Designing a minibinder against McjB

The target is the microcin J25-processing protein McjB C-terminal domain-containing protein from Actinomycetes.

Target sequence: MSQVLETGGARPPFGRRLAALAAVAAARLVARLPPRRIRAVLRLVSRGARPATRAEALRARQDVTATSTLCAGRHCLQRSLATALLCRTGGSWPTWCSGVRTSPFAAHAWVEAEGDRVGEPEDTAVYRAMVRVPPPGGRGGG

Starting binder sequence: MKEELKKILKNADKLSRKEVIEIFIKYSKNPDEAQIKYMKEEIKDYNLAFIREALKFFIKLLLQ

The predicted pose of the binder on its target:
Amino acid sequence: MSQVLETGGARPPFGRRLAALAAVAAARLVARLPPRRIRAVLRLVSRGARPATRAEALRARQDVTATSTLCAGRHCLQRSLATALLCRTGGSWPTWCSGVRTSPFAAHAWVEAEGDRVGEPEDTAVYRAMVRVPPPGGRGGG
Amino acid sequence: MKEELKKILKNADKLSRKEVIEIFIKYSKNPDEAQIKYMKEEIKDYNLAFIREALKFFIKLLLQ
Repeated sequence: MSQVLETGGARPPFGRRLAALAAVAAARLVARLPPRRIRAVLRLVSRGARPATRAEALRARQDVTATSTLCAGRHCLQRSLATALLCRTGGSWPTWCSGVRTSPFAAHAWVEAEGDRVGEPEDTAVYRAMVRVPPPGGRGGG
Repeated sequence: MKEELKKILKNADKLSRKEVIEIFIKYSKNPDEAQIKYMKEEIKDYNLAFIREALKFFIKLLLQ
């Protein structure tokens, strides 16, 4: 009875597209905060979530960019935040990161899962993380 | 140069947005015109506290 609804309906109470729109909207608001507030909000929101798999995080990133032209373009902060928030609606959390490179300066934001920078070009490896919000209890083999 | 960077790091929280952007341009290695435009235009809407933290981190990376 309720188990069928849980597998088909309860986990995404509204369609996948609606969840992505909600995540994008929330990400635009969070992106306006100073970095300490972003970190605090994300730590709160990620409580209770399991670590996202690489596949989950990649799918969420794809869904966010398919739903919002803002997130398809240069708005990596909003895209990465929306990706993490969309994962959270499915019960998971990737490591959210923002950071910089030096030659020349640029800022970037991305998510990581299972040790990979999900959906990022290889040259993204030059960025050093300034802020990281991992899933709760997500430090190695514990 | 290292002393100049250390002074910038110490005073970063007092810098205006324009001053922070100018420092990014000055200490970036070989920025092309698009990258300079990025530093002047695309980050102008970021929270000032975020850009100052990014500057502090940028300077720390340069000093290592």

All structures and changes in binding described here are computational predictions, not laboratory observations.

Does Phe58Asn, in the binder's fourth helix, hurt binding? Prediction: yes, it hurts badly, so the starting design remains the reference, the best so far. Phe58 rests against the target's Thr102 and Phe105, and asparagine still reaches both. A small polar amide is probably a poor substitute for a broad hydrophobic ring here.

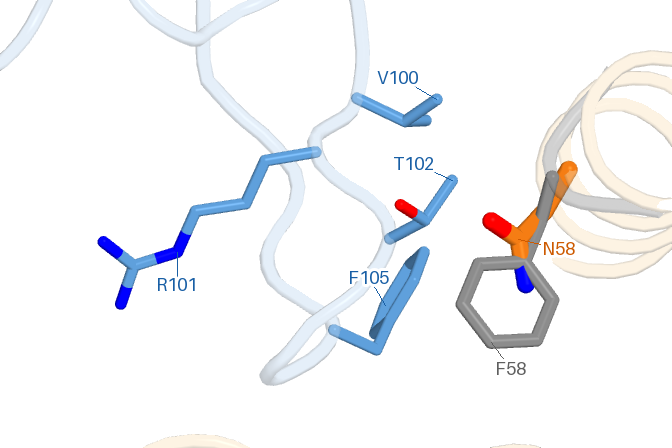
Phe58Asn near target Thr102 and Phe105, with the old side chain gray, the new one orange and target residues blue. The close-ups each come from a single predicted structure, whose polar contacts are dashed; some don't hold up in repeat predictions, and the text doesn't count them.

Would ordering Tyr38Val + Phe50Asn + Glu53Met + Phe58Val give me a better binder than I have now? Prediction: no, a far worse one. The variant cannot be placed reliably on the target. In the reference, Tyr38 hydrogen-bonds to the backbone of target Ala107, Phe50 and Glu53 meet target Pro35, and Phe58 meets target Phe105. Removing three aromatic rings may strip away too much packing, though no single swap can be blamed.

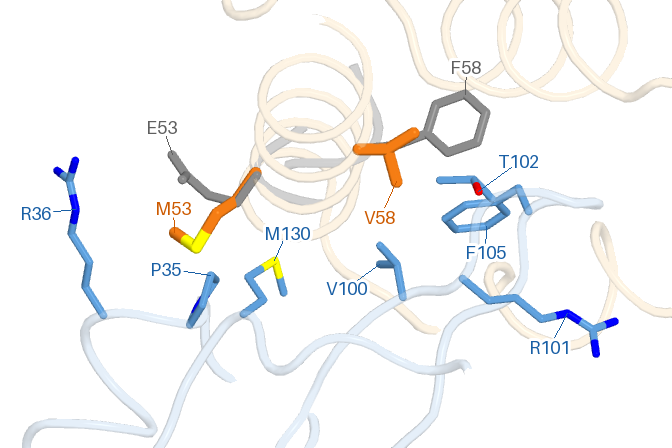
Phe58Val and Glu53Met laid onto the reference pose, near target Pro35, Arg36, Thr102 and Phe105.

Does Leu62Ser improve binding, or is it a liability? Prediction: it's a liability. Near the end of the binder's fourth helix, Leu62 leans on target Thr102, while serine makes no lasting contact. The cost could come from lost hydrophobic surface or from serine's weaker preference for helices.

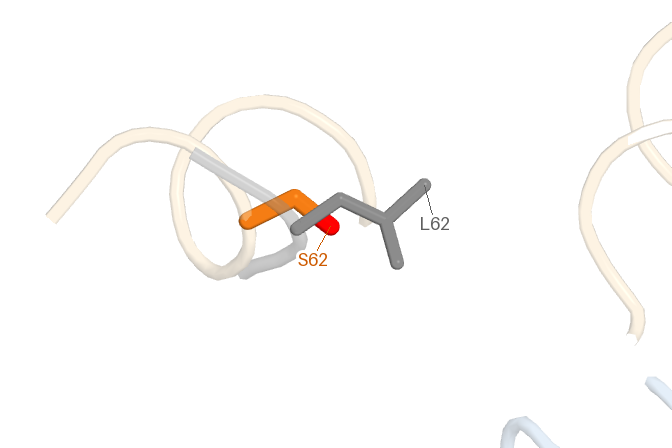
Leu62Ser, with the old binder laid onto the new pose and no target residue close enough to draw.

Does the loop swap Lys29Gly hurt binding? Prediction: no, it helps, and this becomes the reference. Lys29 only grazes target Thr102 and Ser103, and glycine has no stable contact. Elsewhere, binder Tyr46 gains packing against target Leu77 and Ala107, while binder Gln35 and Tyr38 let go of target Pro104 and Ala106, respectively. Glycine allows unusual backbone angles, which may let the binder settle differently.

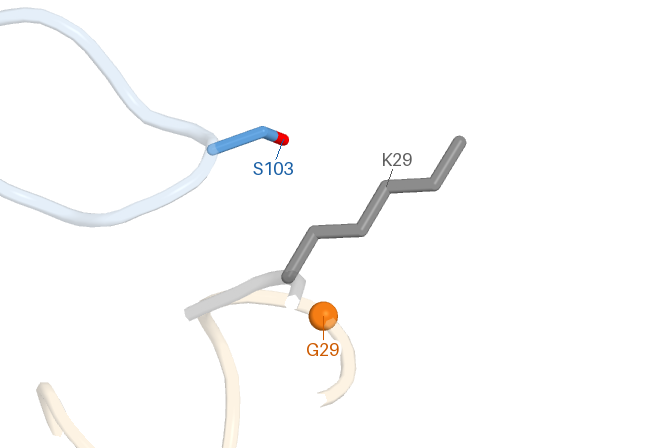
Lys29Gly beside target Ser103.

Would ordering Ile43Trp get me a better binder? Prediction: no, a much worse one. From the third helix, Ile43 touches target Phe105, and tryptophan reaches target Ala106 and Ala107 as well. But binder Tyr46 loses its new packing, and binder Asp45 loses a salt bridge to target Arg74. The bulky ring seems to make its contacts at the neighboring loop's expense.

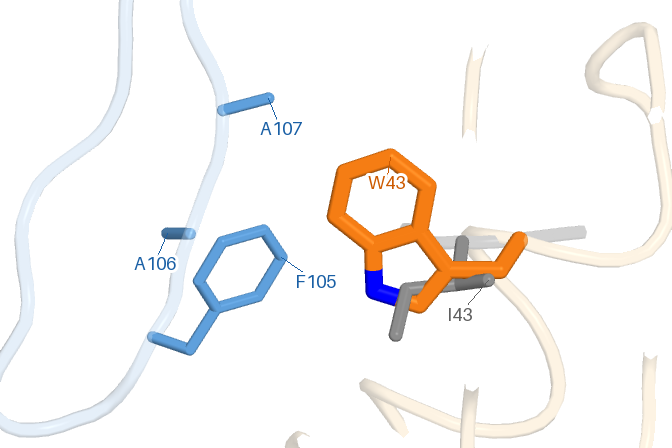
Ile43Trp with target Phe105, Ala106 and Ala107.

Is Tyr46Gly an improvement or a liability? Prediction: a liability for binding. Glycine leaves this binder loop with nothing to lay against target Leu77 and Ala107. Binder Ile43 also slips off target Phe105, and the salt bridge to target Arg74 disappears, suggesting that the ring helps seat its neighbors.

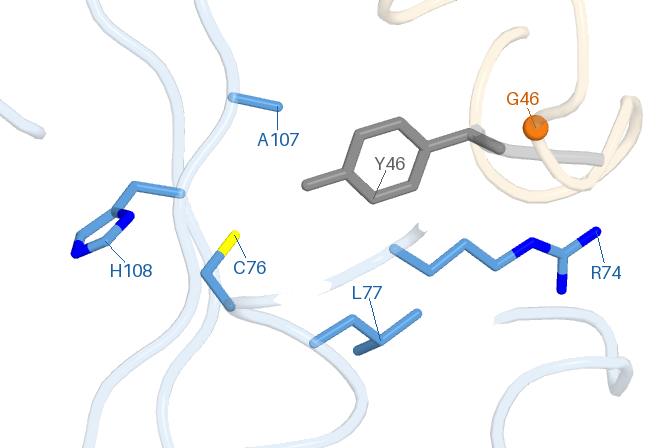
Tyr46Gly with target Arg74, Cys76, Leu77 and Ala107.

Does Ser28Trp hurt binding? Prediction: yes, severely. Ser28, in a binder loop, nestles against target Pro104 and hydrogen-bonds to the backbone of target Phe105. With tryptophan, no trustworthy bound arrangement emerges. A plausible reading is that such a close approach to the target's backbone leaves too little room for a double ring.

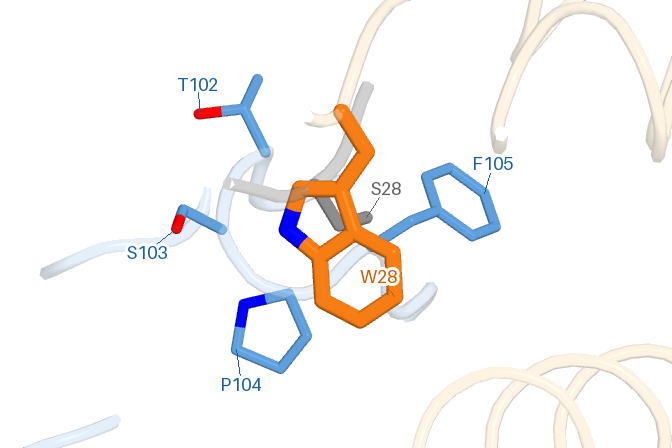
Ser28Trp beside the target loop from Thr102 to Phe105.

Would ordering Ser28Tyr give me a better binder than the reference? Prediction: no, a far worse one. Tyrosine has a hydroxyl, as serine does, but carries it at the far end of a rigid ring, probably a poor fit beside target Pro104 and Phe105. The modelled complex is too uncertain to show new contacts.

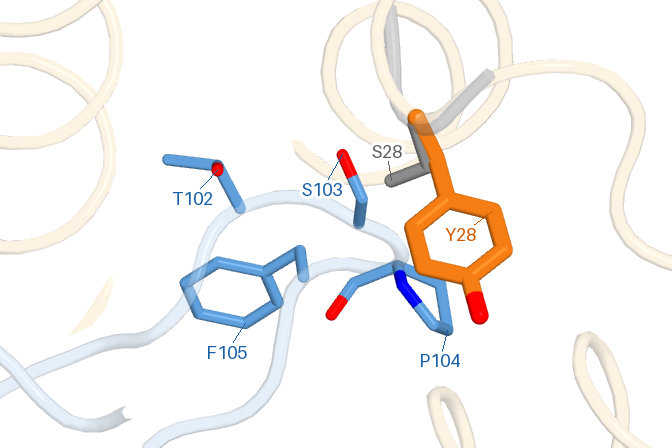
Ser28Tyr laid onto the reference pose, near target Pro104 and Phe105.

Does Ser28Val + Glu42Asp + Ala49Met + Gln64Trp improve binding, or is it a liability? Prediction: it's a major liability. In the reference, Ser28 and Glu42 hydrogen-bond to the target backbone at Phe105 and Ala107, respectively, Ala49 sits on target Pro34, and Gln64 just brushes target Arg128. The variant finds no dependable placement. Disturbing those hydrogen bonds could be responsible, but this round cannot separate the swaps.

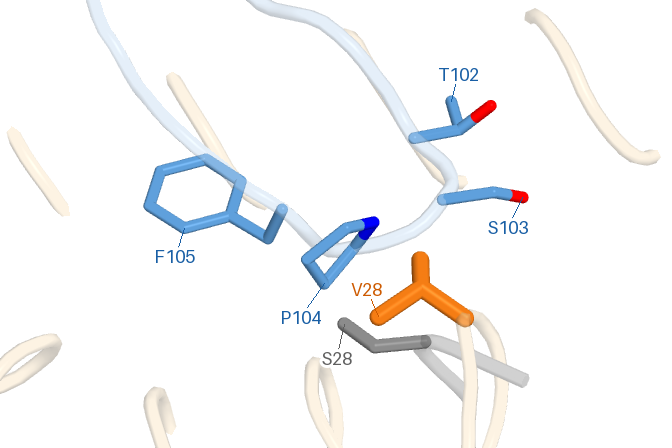
Ser28Val laid onto the reference pose, beside target Thr102 through Phe105.

Does Ala54Met, in the fourth helix, hurt binding? Prediction: no, it helps, and it joins Gly29 in the reference. Alanine touches only target Phe105, whereas methionine also reaches target Val100, Ala107 and Met130. Its flexible, nonpolar chain likely fills space that alanine leaves empty. That apparently outweighs losing the salt bridge from binder Asp45 to target Arg74 and the contact from binder Leu62 to target Thr102.

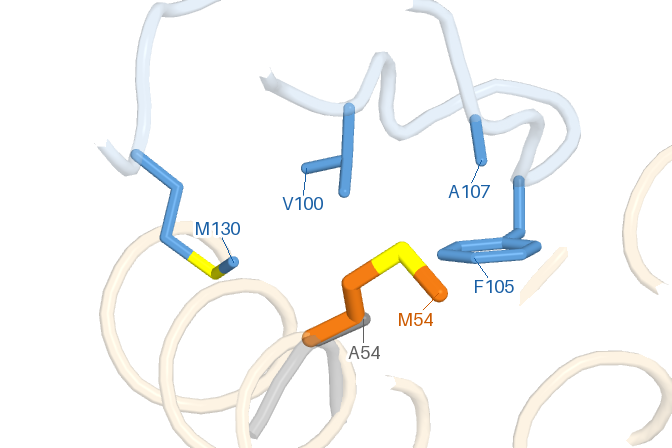
Ala54Met among target Val100, Phe105, Ala107 and Met130.

Would I get a better binder by ordering Phe24Trp + Tyr46Thr + Phe57Leu + Phe58Thr? Prediction: no, a much worse one. Each swap alters an aromatic contact: Phe24 and Phe58 with target Phe105, Tyr46 with target Leu77, and Phe57 with target Val100 and Arg128 through Met130. Enlarging one ring and removing the others probably spoils the fit, although the variant's position is too doubtful to say how.

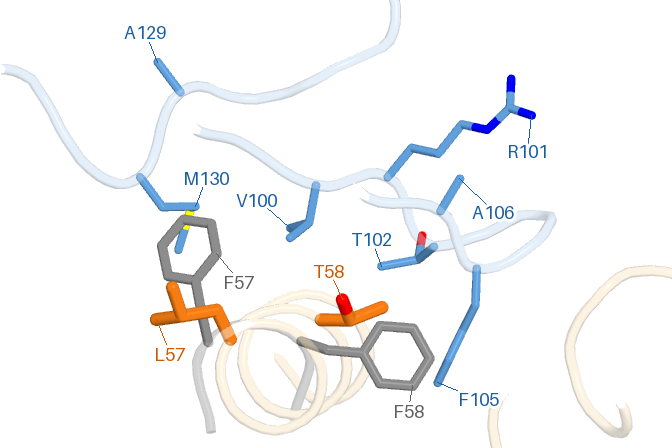
Phe58Thr and Phe57Leu near target Val100, Thr102, Phe105 and Met130.

Does Asp45Glu improve binding, or is it a liability? Prediction: neither; it's about neutral, and the reference keeps Asp45. This loop aspartate hydrogen-bonds to target His75 and lies against target His75 and Gln78. Glutamate, one carbon longer, touches target His75 and Leu77 and bonds to the target backbone at Cys76, Leu77 and Gln78. Extra hydrogen bonds bring no clear predicted gain, perhaps because pulling a charged group away from water has its own cost.

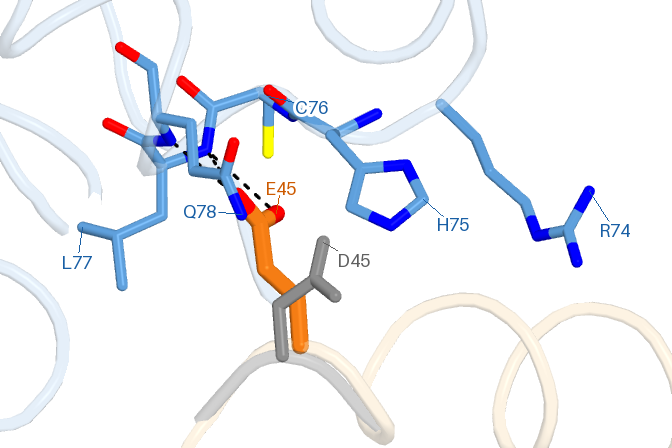
Asp45Glu beside target Arg74 through Gln78.

Does Phe24Arg + Pro31Ile + Phe50Val + Phe57Trp hurt binding? Prediction: yes, greatly. Arg24 still meets target Phe105, Ile31 settles on target Pro104, and Trp57 shifts toward target Pro35, Ser98 and Gly99. Val50, however, only skims the target, where Phe50 fits among target Pro35, Ile38, Leu77, Ser98 and Met130. Vacating that mostly hydrophobic pocket is one likely cost, and putting a charge against target Phe105 may be another.

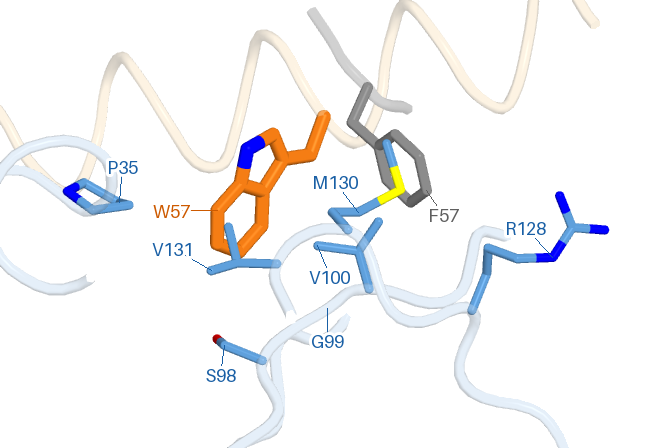
Phe57Trp with target Pro35, Ser98, Gly99, Val100 and Met130.

Would ordering Ser28Ala + Tyr46Gly + Met54Val + Leu61Lys give me a better binder? Prediction: no, a far worse one. No convincing complex emerges. The swaps remove Ser28's hydroxyl and Tyr46's ring, shorten the side chain reaching target Val100 and Met130, and put a charge where Leu61 meets target Thr102 and Arg128. Tyr46Gly is already unfavorable alone in an earlier round, but the others' shares are unknown.

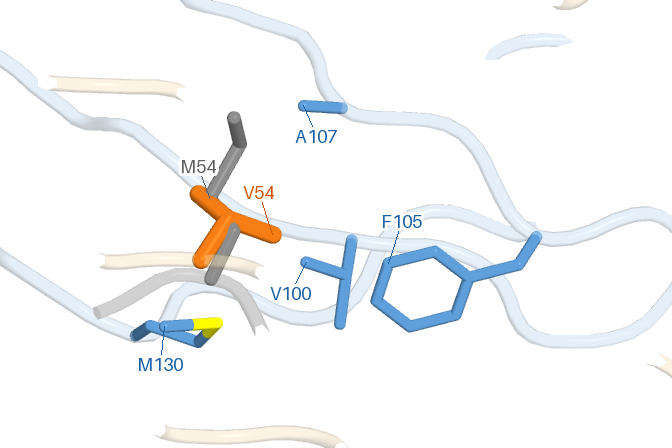
Met54Val with target Val100, Phe105, Ala107 and Met130.

Is Asn47Phe good for binding, or a liability? Prediction: a serious liability. From its loop, Asn47 hydrogen-bonds to the target backbone at Arg32 and Leu33. Phenylalanine merely rests on target Arg32, and binder Phe50 and Glu53 each lose some packing. This stretch of backbone appears to need a polar partner, a role the ring cannot fill.

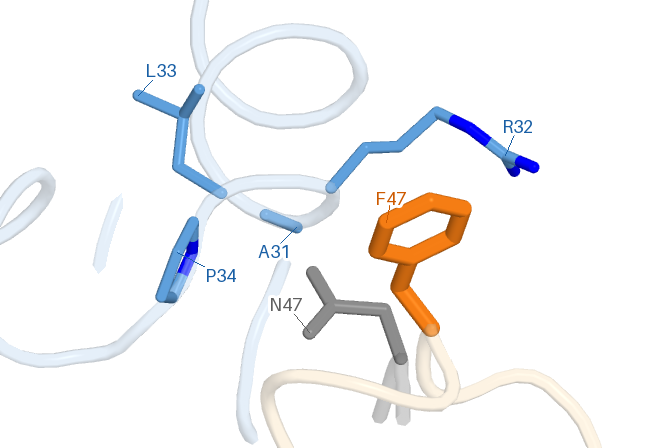
Asn47Phe beside target Ala31 through Pro34.

Does Tyr46Met hurt binding? Prediction: yes, it does. Tyrosine covers target Leu77 and Ala107, while methionine hardly reaches the latter. Binder Asp45 and Asn47 also lose hydrogen bonds to target His75 and Leu33, respectively. Together with the glycine result, this suggests that the position benefits from a flat ring, beyond simple hydrophobicity.

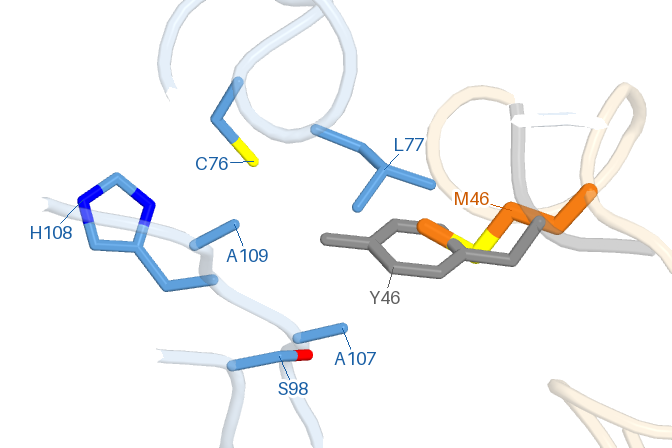
Tyr46Met with target Cys76, Leu77 and Ala107.

Would ordering Asp32Thr + Glu42Asn + Asp45Glu + Tyr46Phe give me a better binder than I have now? Prediction: yes, a better binder, and all four swaps enter the reference. Binder position 32 has no persistent target contact before or after, and Asn42 preserves the hydrogen bond to the backbone of target Ala107. Glu45 bonds to the target backbone from Cys76 to Gln78, at the start of a helix, where a negative charge is often welcome. Phe46 keeps target Leu77 and Ala107 and adds Cys76.

Elsewhere, binder Asn47 gains a hydrogen bond to the backbone of target Ala31 and binder Glu53 a salt bridge to target Arg36, though binder Met54 leaves target Phe105. Since Asp45Glu alone is neutral, the gain presumably comes from the other swaps or from the combination.

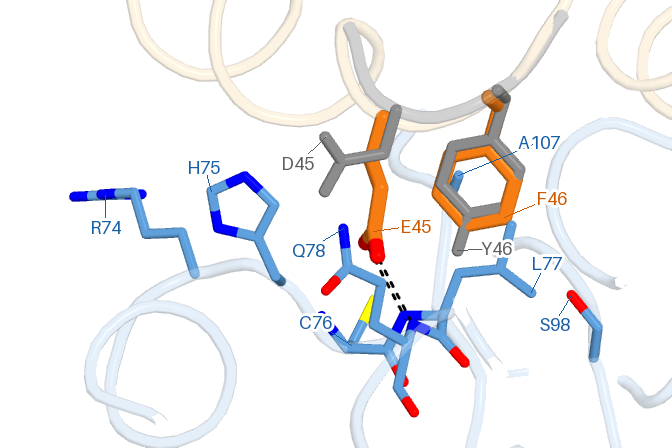
Asp45Glu and Tyr46Phe with target His75 through Gln78 and Ala107.

Does Asn42Phe + Phe46Tyr + Ala49Lys + Phe50Trp improve binding, or is it a liability? Prediction: it's a large liability. Phe42 trades the hydrogen bond to target Ala107 for packing, Tyr46 retains only target Leu77, and Lys49 stays on target Pro34. Trp50 spreads farther, reaching target Leu33 and Trp96, but binder Glu45 loses its bonds to target Cys76 and Leu77. The combined bulk may push polar groups out of alignment.

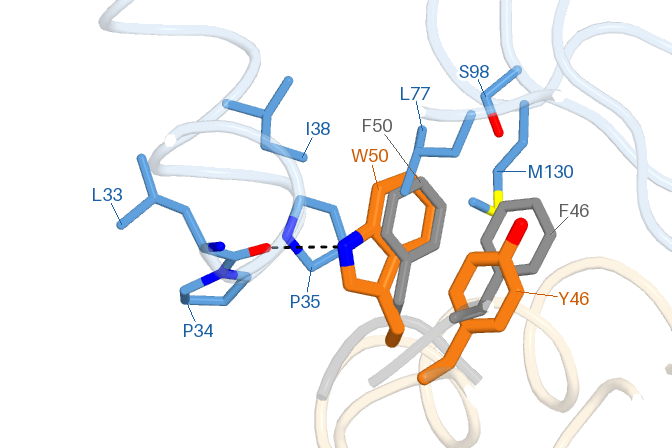
Phe50Trp and Phe46Tyr with target Leu33, Pro35, Ile38, Leu77 and Met130.

Does Ser28His hurt binding? Prediction: yes, it hurts, so serine stays. Histidine keeps the contact with target Pro104 and the bond to the backbone of target Phe105, and adds packing against that residue. These local contacts do not explain the setback, though farther away binder Glu53 loses its salt bridge to target Arg36.

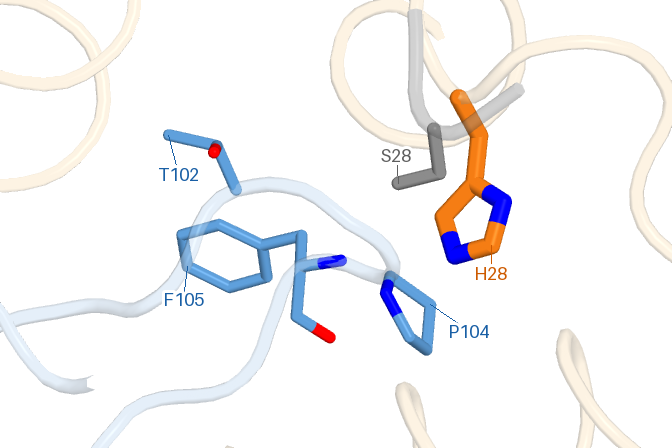
Ser28His with target Thr102, Pro104 and Phe105.

The best design overall carries Lys29Gly + Asp32Thr + Glu42Asn + Asp45Glu + Tyr46Phe + Ala54Met. It is predicted to bind far better than the start, with a confidently modelled interface.

Final binder sequence: MKEELKKILKNADKLSRKEVIEIFIKYSGNPTEAQIKYMKENIKEFNLAFIREMLKFFIKLLLQ

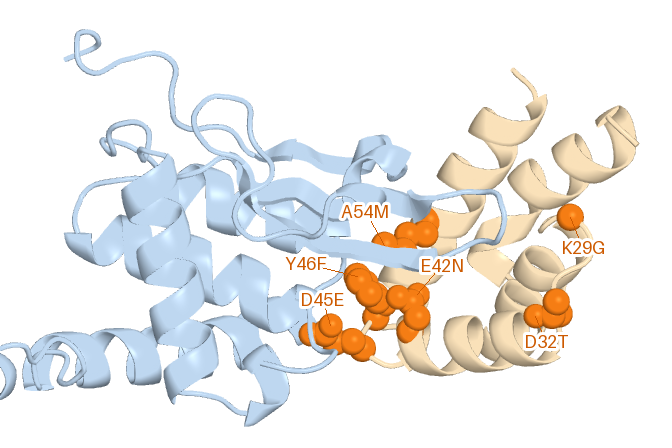
The whole final complex, with the target pale blue, the binder pale orange and side chains that differ from the start as orange spheres.

For this target, the predictions favor a hydrophobic face of well-fitted side chains. Binder Phe24, Met39, Ile43 and Phe58 gather around target Phe105. Binder Phe50 occupies the pocket lined by target Pro35, Ile38 and Leu77, while binder Met54 and Phe57 cover target Val100 and Met130. The single swaps argue most directly for a large nonpolar residue at binder position 58, a long flexible one at 54 and an aromatic ring at 46.

Around that face, the predictions favor polar residues that meet the target's backbone: on the binder, a small serine at 28 and asparagine at 47, along with a flexible glycine at 29 that makes no steady contact itself. Binder Asn42 and Glu45 also bond to the backbone, and Glu53 pairs with target Arg36, although none of these has a demonstrated benefit on its own.

The predictions discourage large rings at binder positions 28 and 43, a hydrophobic ring in place of Asn47, serine in place of Leu62, and removing several interface aromatics together. A bigger side chain can touch more of the target and still weaken predicted binding, so each swap is best judged along with what its neighbors gain or lose.